Student: The target is outer envelope pore protein 21, chloroplastic, from Mesangiospermae.

Target sequence: MQTSLRYGGDSKSLRIHAKEKFLLSDNKFHLQVHGELDTKTGGPSFFAAIIRSFYPELSASTGIGIQYDKHHDGPKYCLRGKKAFPISSNGLLSFNIKGRVEYDREFKKKNARAAAELTWGILNFQQDQDIQLKLGYDVSDNVVPYLKLRENNWSLTADLNGRWNIRFDL

Starting binder: DEEDRLVIILFGLLNQRYYLKILLRRLREAGGGNEEEIKEVEKQIEKVDEKIAEVVKELIRVQQ

Modelled complex:
Amino acid sequence: MQTSLRYGGDSKSLRIHAKEKFLLSDNKFHLQVHGELDTKTGGPSFFAAIIRSFYPELSASTGIGIQYDKHHDGPKYCLRGKKAFPISSNGLLSFNIKGRVEYDREFKKKNARAAAELTWGILNFQQDQDIQLKLGYDVSDNVVPYLKLRENNWSLTADLNGRWNIRFDL
Amino acid sequence: DEEDRLVIILFGLLNQRYYLKILLRRLREAGGGNEEEIKEVEKQIEKVDEKIAEVVKELIRVQQ
């Protein structure tokens, strides 16, 4: 089980996040379960259970599941997909396309989002320092540039709408 | 605000602890002659853990 501390986002509160991955059917399918607790309210802020399928020959994956977000209209169905386009031969530089669609339980509301991002990994930038930089665009009703910087166990995500989040993996 | 400041301090302490553990692992892998340095790093990790506990205690107090 992986755990992390997260701060920022919509509520600007410290959150404890846990993720567990269950391997199904010979590593072709994964069940990923996420749970998150908001330390300011003491209650759940997020939950998701997603089955993912991996297609390594295509550098792609898909997922289907359910999620709950405290700051939204309750439980939703979700679909997502990702495809990577390696740029460098060592796999540290790549271009990625991601998409997701969320439906409410009554299938009355649809929220579709897509993103395109450039991912650059730098191993051993200094001794014991692995860095990853992502630059991309998040597309929904608007096109929003975003940045993610990761150093070892912590990361920062920020976009031009002034949203940011800090994460530390425990 | 005070909660924001305490959270930033907590993440800084967790990051400091992370690098101290890496240093400790490298000293142990270097194969002898480093016992005094190993003890010093272990003491620094204990001090950081005490500071982390204090910050968590203050966070709990501020959230009430």

Tutor: All structures and effects here come from a prediction model and may not reflect real binding.

Student: What's the verdict on D4M/I22M: tighter, looser or the same?

Tutor: Much tighter, as predicted, so it becomes the baseline. Both swaps lie in the binder's first helix. D4 hydrogen-bonds to target Y7; M4 gives that up but packs against both Y7 and W164, aromatic strand residues that plausibly suit a flexible, nonpolar chain. M22 touches target D128, as I22 does. Neither swap can take sole credit.

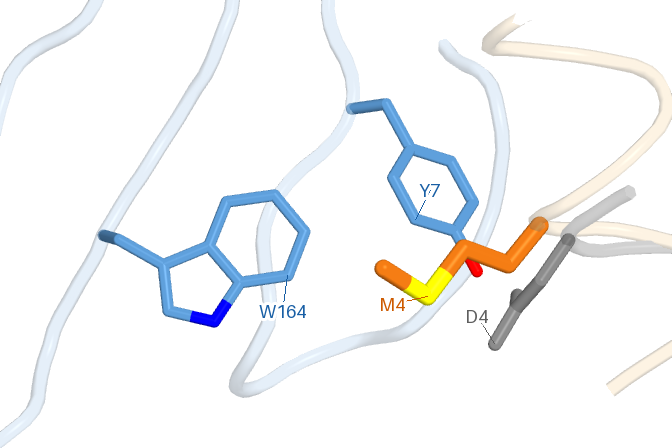
D4M beside target Y7 and W164, with the old side chain gray, the new orange and target residues blue. The close-ups each come from a single predicted structure, whose polar contacts are dashed; some don't hold up in repeat predictions, and the text doesn't count them.

Student: Any binding penalty from N15R/L59I?

Tutor: None; a bonus is predicted, and both swaps join the baseline. N15 only grazes the target, whereas the longer, positive R15 forms a salt bridge with target E151 and rests on F168. In the second helix, I59 settles against target L14, which L59 hardly reaches. Either could help.

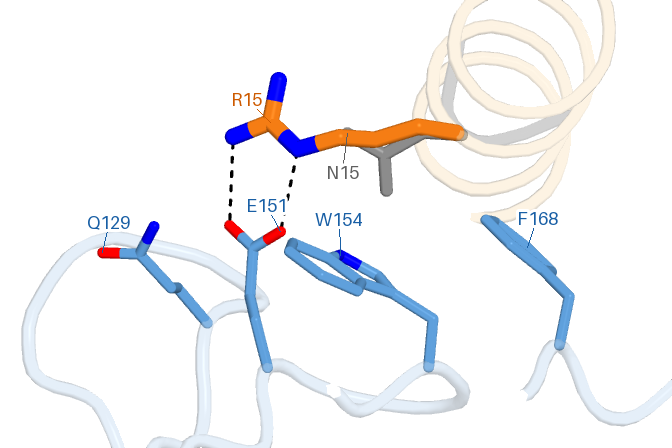
N15R near target E151, W154 and F168.

Student: Does the binder attach better after Y18H/Q63Y?

Tutor: No, it's expected to attach less well, so the baseline stays. Y18 hydrogen-bonds to target N152 and the backbone of D128; the shorter histidine reaches N153 instead. Y63 keeps the glutamine's contacts with target loop residues T39 and K40, so position 18 seems the likelier cause.

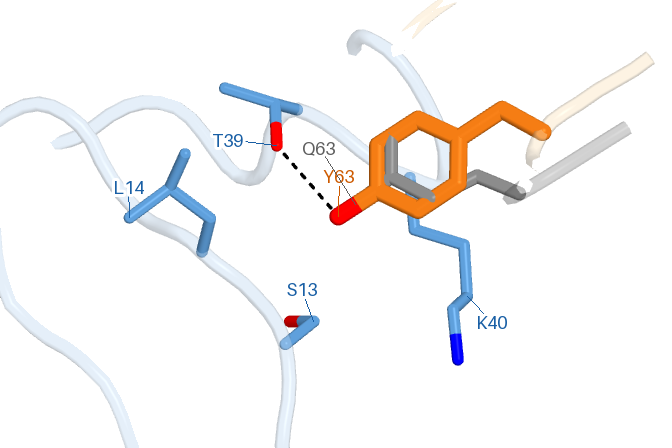
Q63Y near target T39 and K40.

Student: Is R15L/Y18D stronger or weaker than the baseline?

Tutor: Far weaker in the model, with no reliable placement on the target. Leucine cannot form a salt bridge with target E151, and aspartate brings negative charge near the acidic D128, which may compound the loss.

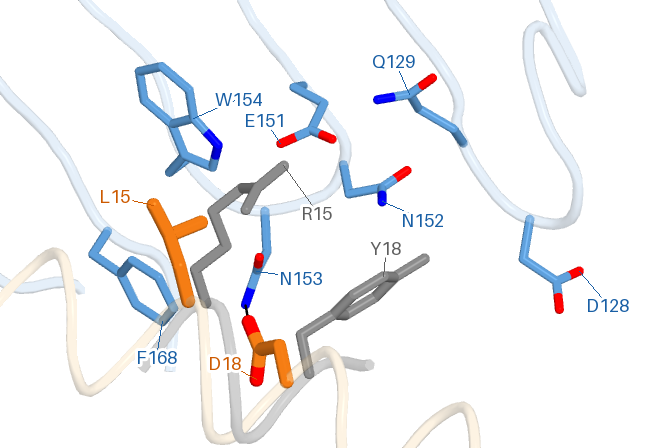
R15L/Y18D with target D128, E151, N152 and F168.

Student: Tighter, looser or unchanged with E3Q/F11Y?

Tutor: About the same predicted binding, so neither is kept. Q3 trades a salt bridge with target K40 for a hydrogen bond to Y7. F11 lies on target L5, Y7, I166 and F168; tyrosine keeps F168 and finds W154. This hydrophobic patch seems to tolerate some rearrangement.

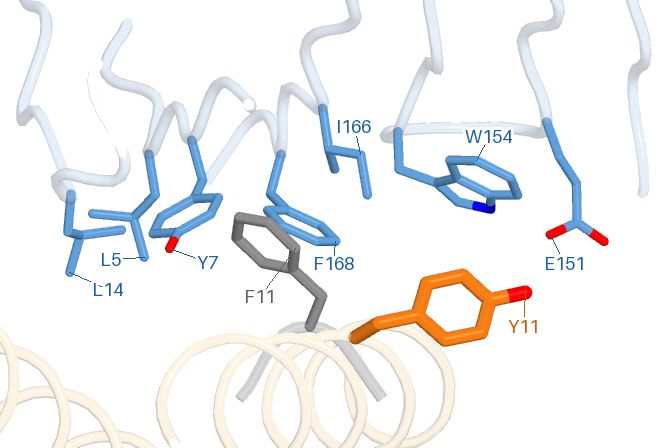
F11Y among target L5, W154, I166 and F168.

Student: Does R15K/R26Y carry a penalty?

Tutor: Yes, a large predicted one. K15 preserves arginine's contacts with target E151 and F168. But R26 hydrogen-bonds to target Q127 and pairs with the charge of D128, while Y26 holds no lasting contact. Losing that loop anchor probably matters more.

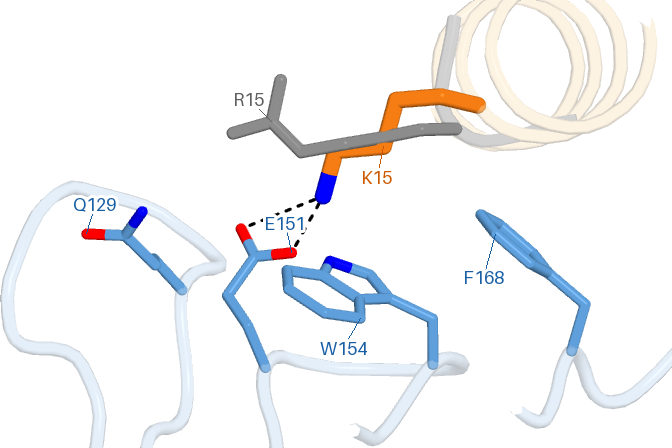
R15K near target E151 and F168.

Student: Is attachment better after L14V/R15F?

Tutor: No, it's predicted to be far poorer, with no dependable pose. Binder L14 packs on target F168 and L170, which the shorter valine may struggle to reach, and phenylalanine offers no charge for E151.

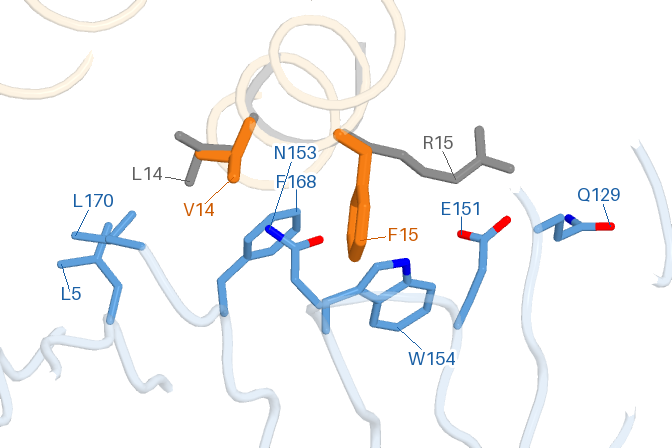
L14V/R15F laid onto the earlier design's pose, near target E151, F168 and L170.

Student: Is the E3K/F11M mutant stronger or weaker?

Tutor: Neither; it's modelled on par with the baseline, which stays. K3 loses the salt bridge to target K40 but touches Y7 and hydrogen-bonds to the backbone of K12. M11 keeps target I166 and F168 and swaps L5 and Y7 for W154, suggesting that a large nonpolar chain can stand in for the ring.

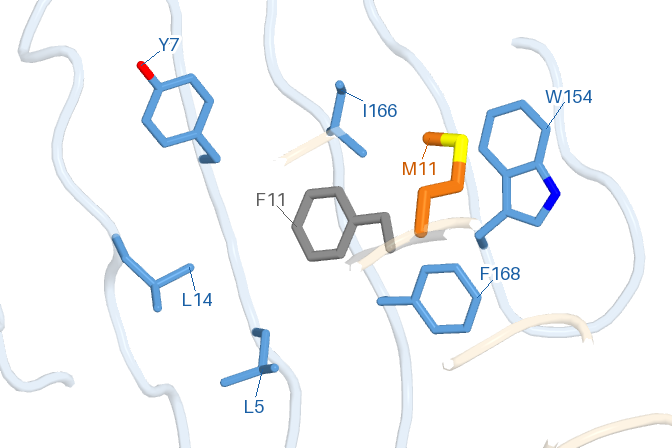
F11M among target W154, I166 and F168.

Student: Your verdict on Y18H/R26S?

Tutor: Much looser, by prediction. H18 again gives up tyrosine's hydrogen bonds and just rests on target N153. The small, neutral S26 loses arginine's hold on Q127 and D128. The drop exceeds that of Y18H/Q63Y, hinting that R26 matters.

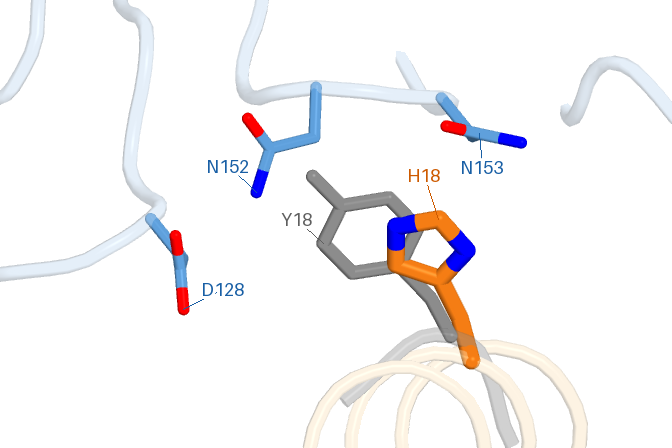
Y18H near target D128, N152 and N153.

Student: Any penalty from M4I/V7M?

Tutor: Yes, a heavy one is expected. I4 loses methionine's packing on target Y7 and W164, perhaps because its branched chain lacks the reach. V7 touches target Y7 and L14, but M7 keeps only Y7. Binder F11 also slips off L5 and Y7, so staying hydrophobic is apparently not enough.

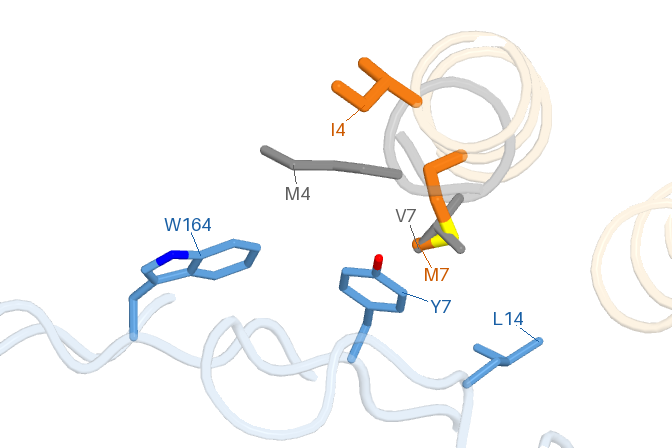
M4I/V7M beside target Y7, L14 and W164.

Student: Does it attach better with V7F/R26L?

Tutor: No, far less well in the prediction, and its position is uncertain. Phenylalanine may crowd the spot valine fills against target Y7 and L14, while leucine cannot replace R26's polar bonds to Q127 and D128.

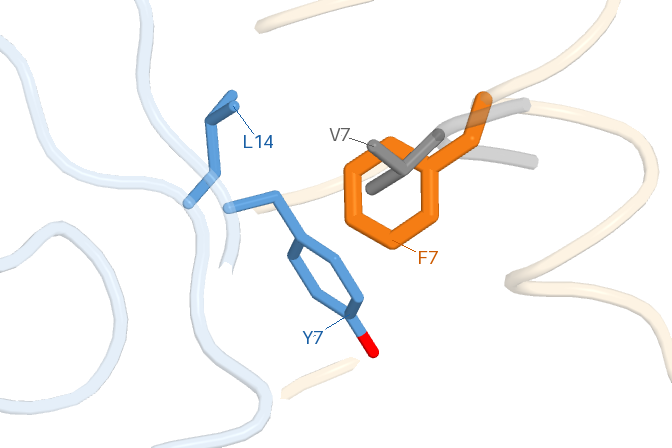
V7F beside target Y7 and L14.

Student: Stronger or weaker with V7R/L14R?

Tutor: Much weaker, the model says, without a trustworthy pose. Both swaps put long, charged chains where nonpolar ones pack: position 7 against target Y7 and L14, position 14 against F168 and L170. Burying charge there is probably costly.

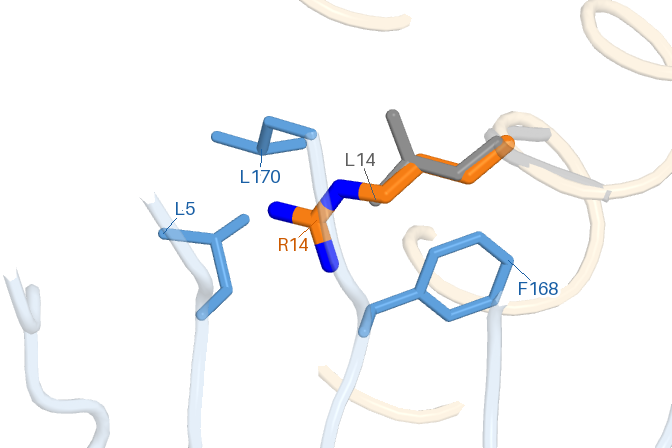
L14R laid onto the earlier design's pose, near target L5, F168 and L170.

Student: Is Y18V/K43A tighter, looser or the same?

Tutor: Tighter, as computed, and it becomes the baseline. V18 gives up the hydrogen bonds to target D128 and N152 and packs on N153 and F168. So those bonds look dispensable, and joining the hydrophobic patch may compensate in a way histidine doesn't. Position 43, in the second helix, has no stable target contact before or after, so contacts can't explain any share it has.

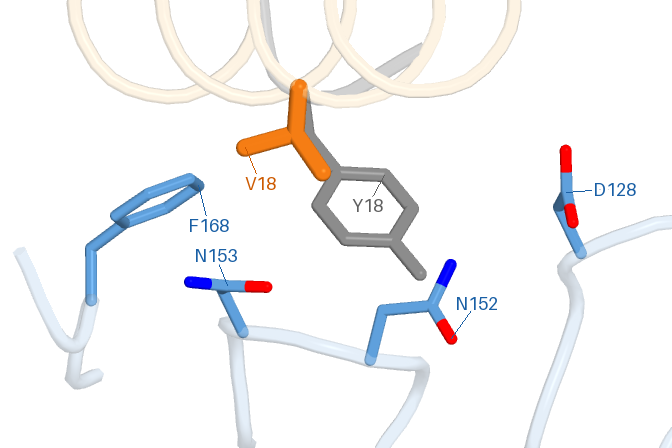
Y18V near target D128, N152, N153 and F168.

Student: Is there a penalty for R15N/K51R?

Tutor: Yes, a predicted penalty, so the baseline holds. Returning to N15 loses the salt bridge with target E151 and the packing on W154, leaving contact with F168. Position 51, in the second helix, makes no steady contact either way, so losing arginine at 15 is the likelier cause.

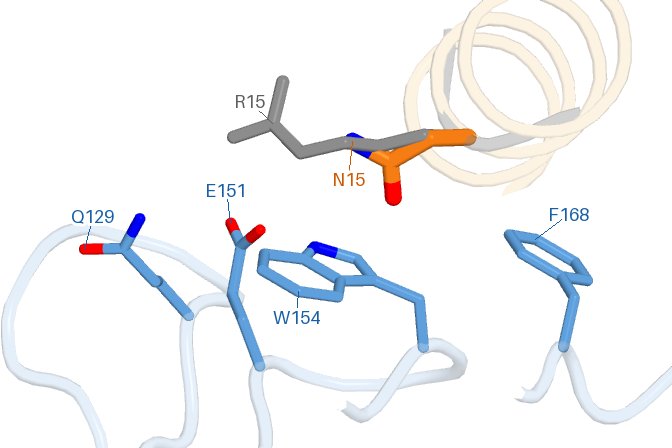
R15N near target E151, W154 and F168.

Student: Does F11M/L14T improve attachment?

Tutor: No, modelled attachment is far worse, and the binder shifts. M11 keeps target F168 and gains W154 but loses L5, I166 and R167. T14 still touches F168 and L170 and adds hydrogen bonds to N153. Since F11M is tolerated alongside E3K, I suspect the smaller, polar threonine, though the baselines differ.

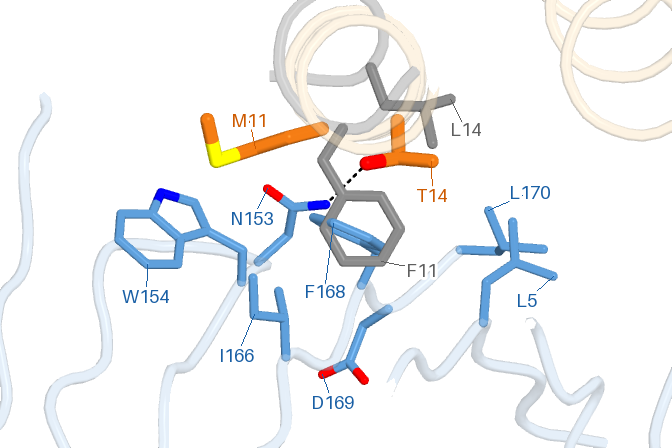
F11M/L14T among target N153, W154, F168 and L170.

Student: Is V7I/Y19E a stronger or weaker binder?

Tutor: Far weaker by prediction, with no convincing pose. Y19 packs on target D128 and hydrogen-bonds to E151 and N152; glutamate there would probably be repelled by the two acids. Isoleucine also adds bulk against target Y7 and L14.

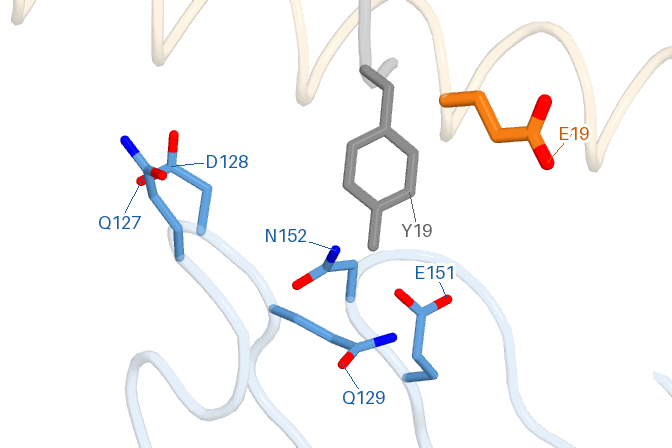
Y19E near target D128, E151 and N152.

Student: And the verdict on V7I/L14A?

Tutor: Predicted to be much looser, again without a reliable placement. Alanine removes most of the side chain that meets target F168 and L170, likely leaving a gap. Isoleucine at 7 may contribute too, but it never appears alone.

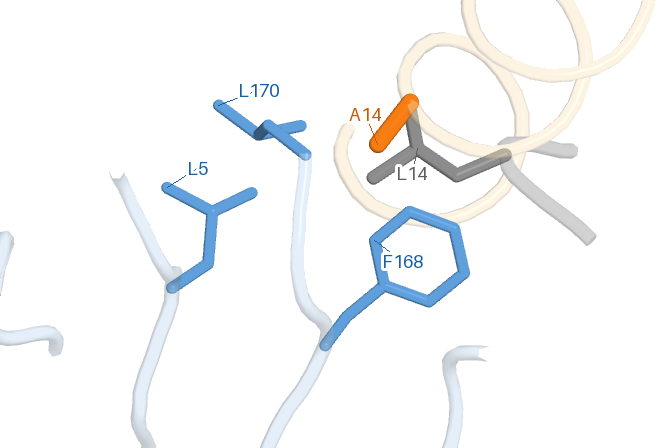
L14A near target L5, F168 and L170.

Student: Which design comes out best overall?

Tutor: The one carrying D4M/N15R/Y18V/I22M/K43A/L59I. It has a confidently modelled interface and far better predicted binding than the start.

Its sequence: DEEMRLVIILFGLLRQRVYLKMLLRRLREAGGGNEEEIKEVEAQIEKVDEKIAEVVKEIIRVQQ

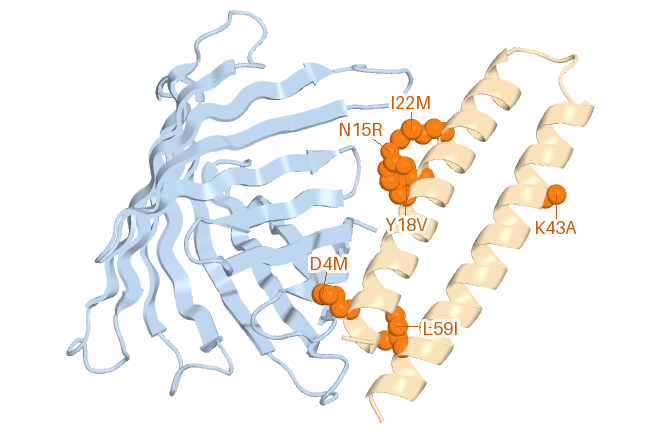
The final complex, target pale blue and binder pale orange, with side chains changed from the start as orange spheres.

Student: So what does this target want from a binder?

Tutor: The predictions favor a helix with a nonpolar stripe and a polar end, though paired swaps leave individual roles uncertain. The stripe is M4 against target Y7 and W164, a compact V7 against target Y7 and L14, a large residue like F11 over L5, I166 and F168, and leucine at 14 against F168 and L170. V18 extends it.

For the target's acidic E151 and D128, they favor arginines at binder positions 15 and 26, with Y19 hydrogen-bonding to E151 and N152, and M22 resting on D128. On the second helix, I59 meets target L14 and Q63 meets T39 and K40. Positions 3 and 11 seem the most forgiving.

They argue against extra bulk or charge at 7, smaller or polar residues at 14, acids at 18 or 19, histidine at 18, and giving up the positive charge at 15 or 26.